Predicted effects of single and paired mutations in a nanobody directed at a glutathione S-transferase family protein

The target is a glutathione S-transferase family protein from Pseudomonadota, and the sequence modelled here may be one domain of it: MIDRRIEAEGFASVMEAIRNTVAGLKDCAIAGPHSYAQIQDLIARSKQRVANFYSDLEQSLKTSAYVAGKGFSVADITTLVTIDFAINAISMPIPETAEAVKTWYAKVAARPSSQA

The binder is a nanobody (a single-domain antibody), whose starting sequence is: QVQLVESGGGLVQPGRSLRLSCAASGYTYHLAYMAWYRQAPGKQRELVASIIMYDEIFYADSVKGRFTISRDNGKNTVYLQMNSLKPEDTAVYYCNVNFGRYWGQGTQVTVSS

Computed backbone of the complex, before any changes:
């Protein structure tokens, strides 16, 4: 059935890596009104979580057309954003062996921006 | 393929306001990260403000309380309302999407008496 943990865990992991890596977020490692220092050692674990996200997403998309089931939903949008952030902010592209993810990504990324 | 068009820069006196716009075209889906950076002569480009998704907003300390970033949810357009401008805000302002992947050409903001 639908496993909403994959997209939620993926986004959390990517954002953790971004907020601890990107120089522009130096004292903003946690979102909100308070200042938090970046933790360098956390980045490696965050990236491992992102790799696991790609693996989990691949397995799910082998048997599901979209992230939350048979139809396009907000879960696909969240997942697309997660992957774009992974690629562009922390240099973690879709693994070459993740054929279902690559196929899904091409399909979802081709949709008009107004439908987001 | 993605194009970013900034507008709204100019020459203004200290204490005045400007509103910058950046329209993104060539995208086939909703942009999740939109930001403004600036670069003063002889300095490195710095993040001024960003929006992640619809509601996670960041401001550099130097502009908090004076600048407001916002976006038009119906068209991939981001704005920067700049109030109480100071000479130190003089810079070329750049629109950025996707954490540095796409940059606009920049718009000059000059604050001087």

All structures and all effects on binding described here are computed, and none has been tested by experiment. Residues are numbered sequentially along each chain, not by an antibody numbering scheme.

For the Phe99 to Leu variant, predicted affinity for the target relative to the current lead, here the starting design, stays level. Position 99 lies in CDR3, where the phenylalanine sits against Ile18, Phe85 and Ala89 of the target. In the model of the variant the binder adopts a different pose, and Leu99 instead meets Thr21, Val22 and Ala89. One greasy side chain replaces another, which may be why the change is tolerated. The starting design remains the lead.

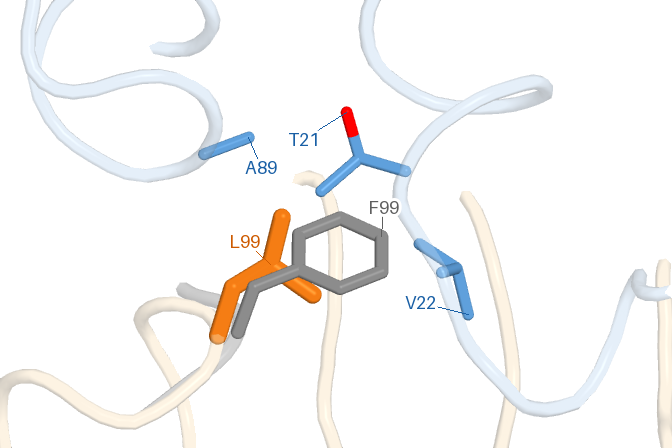
Close-up of Phe99 to Leu, with the old binder laid onto the new pose: old side chain gray, new one orange, and target residues Thr21, Val22 and Ala89 blue. Here and below, any dashes link polar atoms that lie close in one sampled model; the text counts only contacts that most of the models share.

Ala32 to Tyr is predicted to be neutral for binding. Residue 32 is in CDR1, and its small alanine side chain touches Val81 and Phe85 of the target. Tyr32 keeps both neighbors. An aromatic ring is at home beside Phe85, which may offset the cost of fitting a much larger side chain. The mutation is not carried forward.

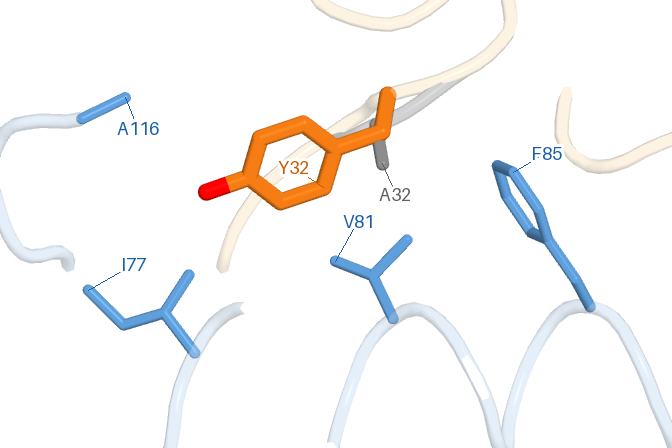
Close-up of Ala32 to Tyr, with target residues Ile77, Val81, Phe85 and Ala116.

Incorporating Ala32 to Val together with Arg101 to Leu is predicted to reduce affinity. In the current lead, Ala32 contacts Val81 and Phe85, while Arg101, in CDR3, lies along Asn88 of the target. The variant yields no reliable model of the complex, so its contacts cannot be read. Leucine does remove the polar, charged end that arginine offers to Asn88, a possible contributor, but the two mutations are not separated here. The lead is unchanged.

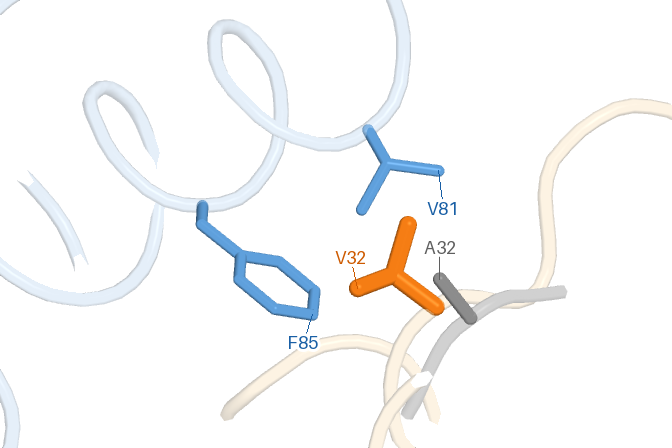
Close-up of Ala32 to Val, with the variant laid onto the earlier design's pose and target residues Val81 and Phe85.

The predicted affinity of the Tyr29 to Leu plus Asn98 to Arg variant for the target decreased. Tyr29, in CDR1, rests on Leu80 of the target and hydrogen-bonds to Asp84; Asn98, in CDR3, makes only marginal contact with Asp84 and Asn88. No dependable pose is obtained for the pair. Leucine cannot supply a side-chain hydrogen bond to Asp84, which may account for part of the loss, though the share due to Arg98 is unknown. Both mutations are dropped.

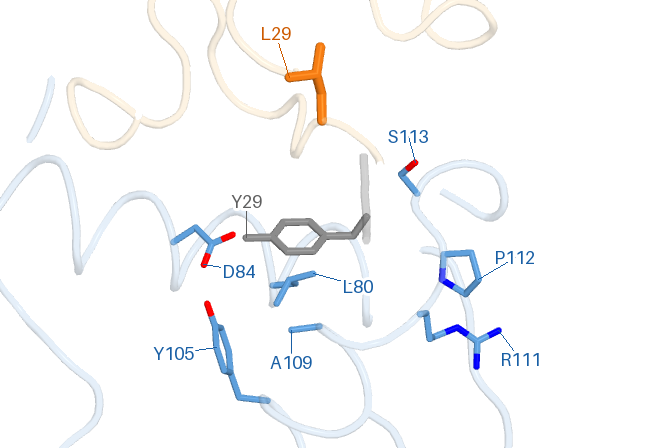
Close-up of Tyr29 to Leu, with the variant laid onto the earlier design's pose and target residues Leu80, Asp84, Tyr105, Ala109, Arg111, Pro112 and Ser113.

For the Phe99 to Tyr variant, predicted affinity for the target relative to the current lead falls. The CDR3 phenylalanine is surrounded by Ile18, Phe85 and Ala89, and the model of the variant is too uncertain to show where Tyr99 goes. Tyrosine adds a polar hydroxyl to a largely nonpolar setting, a plausible penalty that the leucine tried at this position would not incur. Phe99 stays.

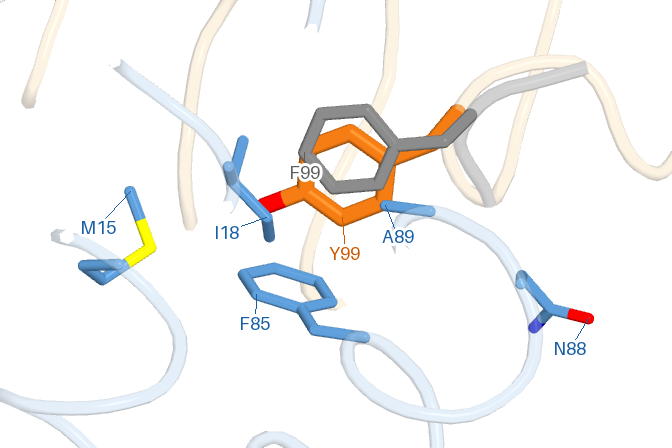
Close-up of Phe99 to Tyr, with the variant laid onto the earlier design's pose and target residues Met15, Ile18, Phe85, Asn88 and Ala89.

Glu56 to Phe is predicted to be neutral for binding. Glu56 belongs to CDR2, where it forms a salt bridge with Arg19 of the target and touches Ala31. Phenylalanine has no charge with which to keep that salt bridge, yet the predicted ranking hardly moves. Since the variant's pose is not resolved with confidence, the contacts do not explain what compensates. Glu56 is retained.

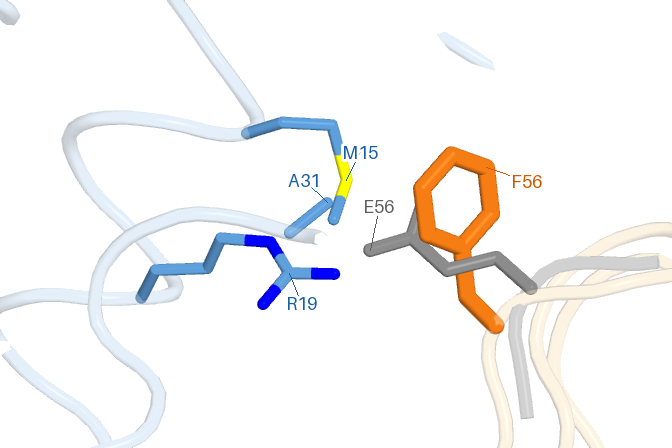
Close-up of Glu56 to Phe, with target residues Met15, Arg19 and Ala31.

Incorporating Tyr29 to His is predicted to boost affinity. In CDR1, His29 does what Tyr29 did: it rests on Leu80 and hydrogen-bonds to Asp84 of the target. The contact list therefore does not account for the gain. One possibility is that histidine, which can carry a positive charge, suits the acidic Asp84 better than tyrosine does. His29 is carried forward, and the design containing it becomes the current lead.

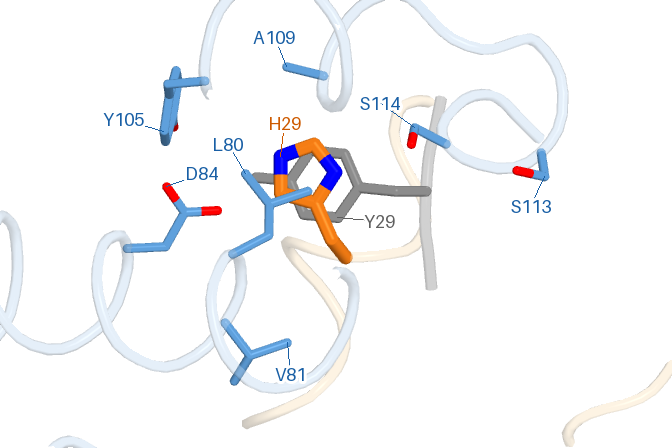
Close-up of Tyr29 to His, with target residues Leu80, Val81, Asp84, Tyr105, Ala109, Ser113 and Ser114.

The predicted affinity of the Ala32 to Leu variant for the target decreased. The CDR1 alanine lies against Val81 and Phe85, and no trustworthy pose emerges once leucine replaces it. Size alone is a poor explanation, because the larger tyrosine is predicted to be tolerated here; leucine may suffer from adding bulk without an aromatic ring to set beside Phe85. Ala32 is kept.

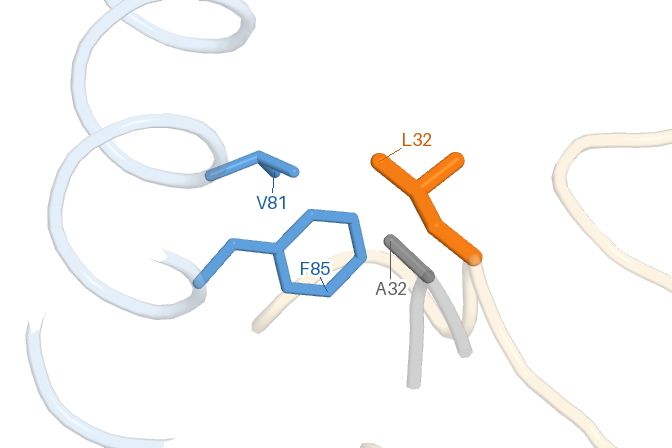
Close-up of Ala32 to Leu, with target residues Val81 and Phe85.

For the Phe58 to Pro variant, predicted affinity for the target relative to the current lead stays level. Phe58, in CDR2, reaches Gly24, Leu25 and Cys28 in a loop of the target. The smaller Pro58 holds on to Leu25 only. That so much contact can go at so little predicted cost suggests the phenylalanine contributes modestly at this edge. The mutation is not adopted.

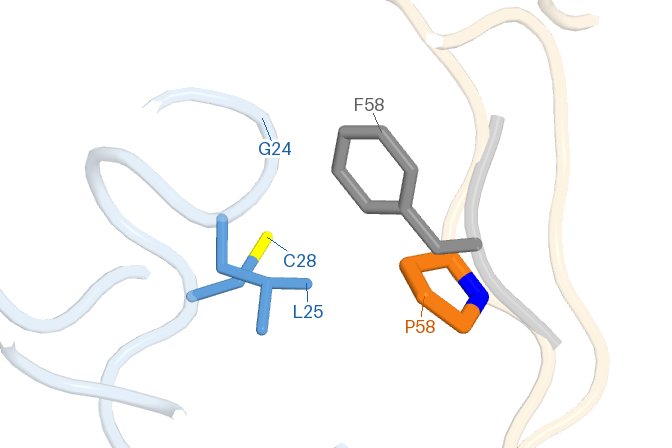
Close-up of Phe58 to Pro, with target residues Gly24, Leu25 and Cys28.

Arg101 to Met is predicted to be neutral for binding. From CDR3, Arg101 contacts Asn88 of the target; Met101 contacts both Asn88 and Asp84. Nearby, His30 gains a contact with Ile77 and Asn98 one with Phe85, while His29 loses its contact with Leu80. These gains and losses may roughly cancel, and a positive charge at position 101 does not appear essential. Arg101 remains in the lead.

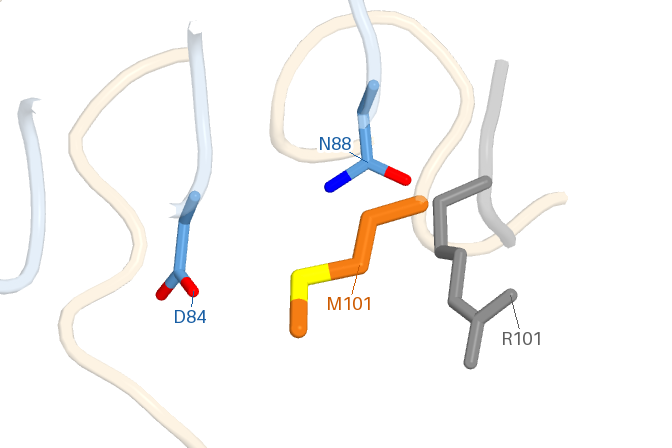
Close-up of Arg101 to Met, with target residues Asp84 and Asn88.

Incorporating His30 to Arg together with Ala32 to Leu is predicted to reduce affinity. Both residues are in CDR1. His30 only grazes Asp84 in the current lead, and Arg30 finds no lasting partner on the target. Leu32 keeps the alanine's contacts with Val81 and Phe85, but around it Tyr33 moves off Phe85, and Ile52 trades Met15 for Leu25; Asn98 picks up Phe85. The added bulk of Leu32 may disturb its neighbors, although the pair leaves each mutation's share open. Neither is kept.

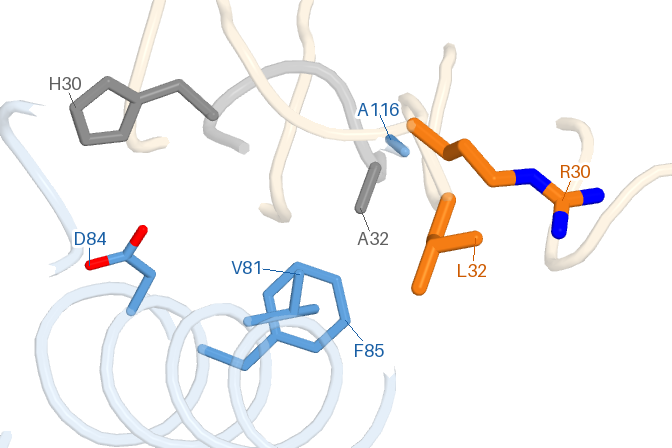
Close-up of Ala32 to Leu and His30 to Arg, with target residues Val81, Asp84, Phe85 and Ala116.

The predicted affinity of the His30 to Arg plus Ile57 to Thr variant for the target decreased. His30 has its slight contact with Asp84, whereas Ile57, in CDR2, has no stable contact with the target at all. The variant's pose is unreliable, so nothing in the contacts explains the drop, and it cannot be assigned to either mutation. The lead stands.

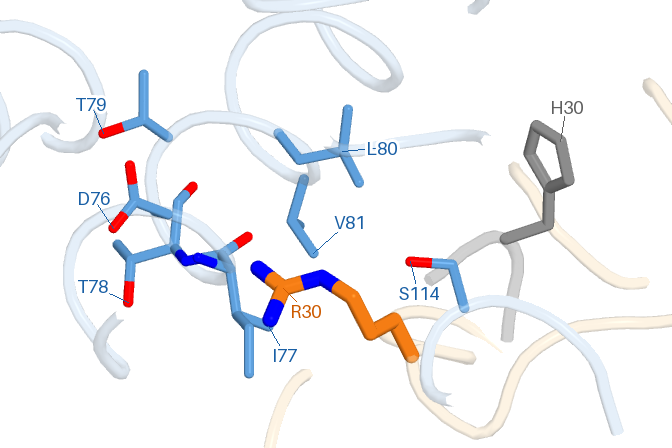
Close-up of His30 to Arg, with the variant laid onto the earlier design's pose and target residues Asp76, Ile77, Thr78, Thr79, Leu80, Val81 and Ser114.

For the Phe99 to Tyr variant, now built on the lead that carries His29, predicted affinity for the target relative to that lead falls sharply. Phe99 still sits among Ile18, Phe85 and Ala89, and again no confident placement is found for Tyr99. The same inference applies as before: a hydroxyl group is poorly matched to these mostly nonpolar neighbors. Phe99 is kept.

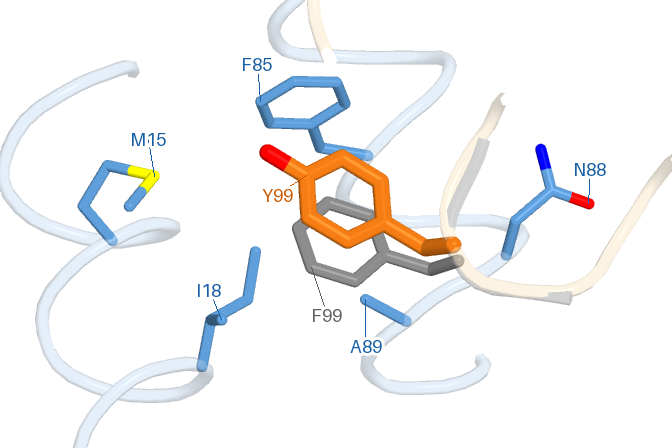
Close-up of Phe99 to Tyr, with the variant laid onto the earlier design's pose and target residues Met15, Ile18, Phe85, Asn88 and Ala89.

Gly26 to Ala is predicted to be strongly favorable for binding. Gly26, at the start of CDR1, pairs with Ala116 of the target through a backbone-to-backbone hydrogen bond. Ala26 loses that bond and has no steady contact of its own. Elsewhere, His30 and Asn98 now lie against Asp84, and Met53 reaches Thr78. Alanine makes a backbone less flexible than glycine does, which may help hold CDR1 in a productive shape, but the contacts alone do not explain so large a gain. Ala26 joins His29 in the new lead.

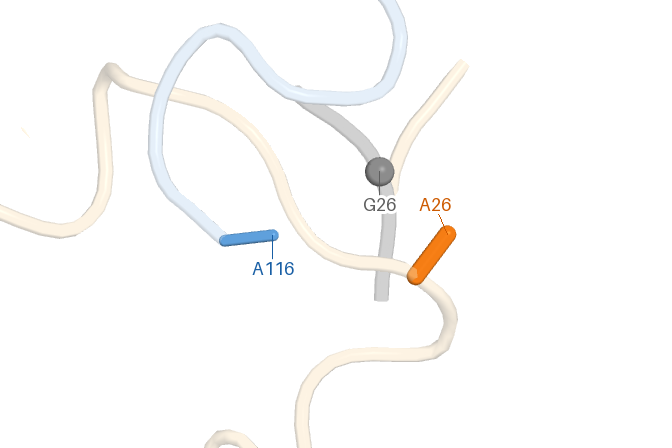
Close-up of Gly26 to Ala, with target residue Ala116.

Incorporating Tyr27 to Trp together with Arg101 to Lys is predicted to reduce affinity. In CDR1, Tyr27 touches Gln115 of the target, and Trp27 shifts to Ser113 and Ser114. In CDR3, Lys101 keeps the arginine's contact with Asn88. Asn98 loses its contact with Asp84, which may be part of the cost, but the pair does not show which mutation is responsible. Tyr27 and Arg101 both stay.

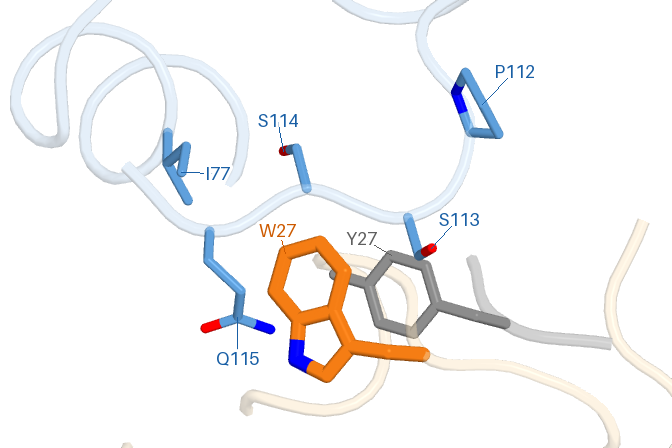
Close-up of Tyr27 to Trp, with target residues Ile77, Pro112, Ser113, Ser114 and Gln115.

The predicted affinity of the His30 to Arg plus Phe58 to His variant for the target increased. In CDR1, His30 lay against Asp84; Arg30 forms a salt bridge with Asp84 and a hydrogen bond to Tyr105. In CDR2, His58 keeps Leu25 and Cys28 but gives up Gly24. Tyr27 gains Arg111 and Pro112, and His29 exchanges its hydrogen bond to Asp84 for one to the backbone of Val108. Ile52 loses Met15, and Met53 loses Thr78. The pairing of opposite charges at Asp84 is a likely contributor, though the two mutations are not tested apart. Both are carried forward into the new lead, alongside Ala26 and His29.

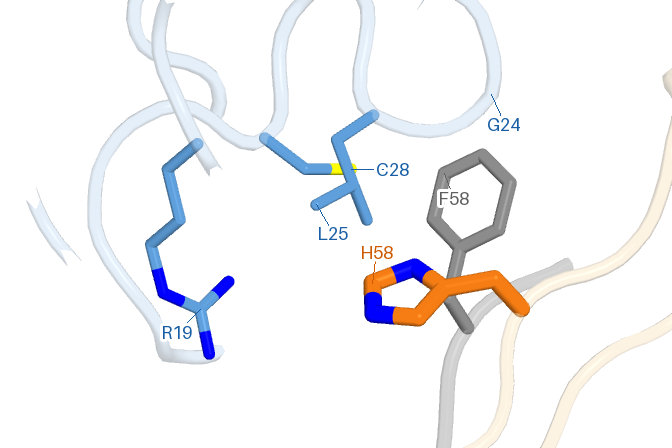
Close-up of Phe58 to His, with target residues Arg19, Gly24, Leu25 and Cys28.

For the Arg30 to Asn plus Met53 to Leu variant, predicted affinity for the target relative to the current lead falls sharply. Arg30 holds Asp84 and Tyr105, whereas Asn30 merely brushes Val81 and Gln115. In CDR2, Met53 spans Phe11, Val81 and Phe85, and Leu53 retains only Phe11. The pose shifts, and Tyr27 loses Arg111 and Pro112 while His29 loses its bond to Val108. Uncharged asparagine cannot replace the salt bridge, a probable part of the loss, but the effect of Leu53 is not isolated. The lead is unchanged.

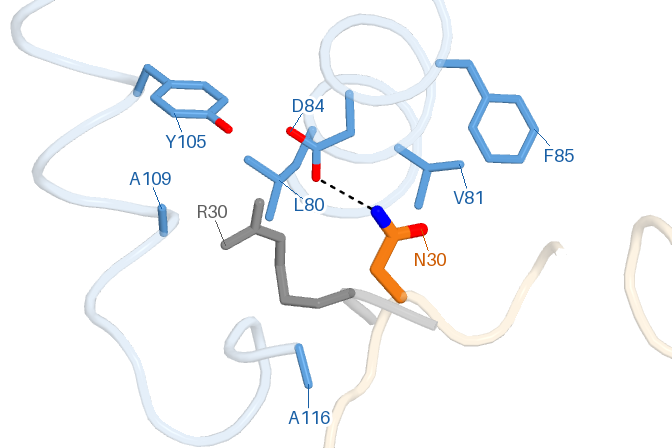
Close-up of Arg30 to Asn, with target residues Leu80, Val81, Asp84, Phe85, Tyr105, Ala109 and Ala116.

The overall best design therefore carries Ala26, His29, Arg30 and His58. It is predicted to bind far better than the starting nanobody, with moderate confidence in its modelled interface, and its sequence is: QVQLVESGGGLVQPGRSLRLSCAASAYTHRLAYMAWYRQAPGKQRELVASIIMYDEIHYADSVKGRFTISRDNGKNTVYLQMNSLKPEDTAVYYCNVNFGRYWGQGTQVTVSS

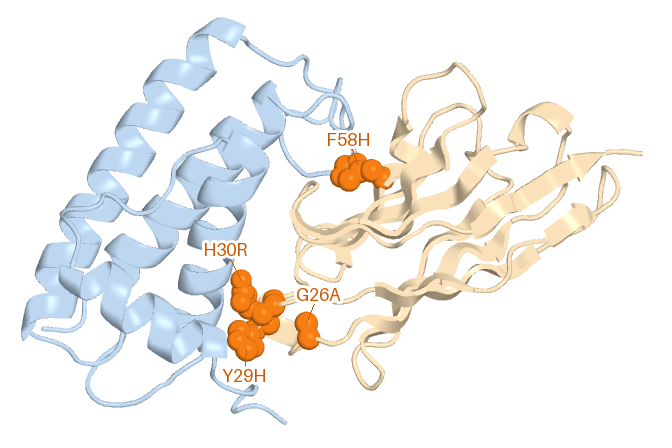
The whole final complex, with the target pale blue, the binder pale orange, and the side chains that differ from the start shown as orange spheres.

Taken together, the predictions favor a binder that combines a nonpolar center with a positively charged CDR1. At position 99 they favor a purely nonpolar side chain: phenylalanine sits beside Ile18, Phe85 and Ala89, leucine is tolerated, and tyrosine is disfavored both times it appears. At position 32, facing Val81 and Phe85, alanine serves well and tyrosine is tolerated, but leucine is best avoided; valine was seen only in a losing pair.

Around Asp84, the predictions favor polar side chains able to hydrogen-bond or carry positive charge. Histidine is preferred to tyrosine at position 29, and leucine there appears only in a losing pair. Arginine at position 30 is less clear-cut: it fails in two pairs before Ala26 is present, then succeeds alongside Ala26 and His58, where it engages Asp84. Its value may depend on that context. Alanine at position 26 is strongly favored, for reasons the contacts leave mostly open.

The CDR2 edge looks more forgiving. Position 58 accepts proline without predicted loss, and histidine there is part of a winning pair. Glu56 matches the charge of Arg19, yet phenylalanine ranks level with it. Met53 covers Phe11, Val81 and Phe85, and shortening that reach with leucine is a risk, though one seen only in combination. At position 101, beside Asn88, methionine can stand in for arginine; the losses with leucine and lysine came in pairs and remain unassigned.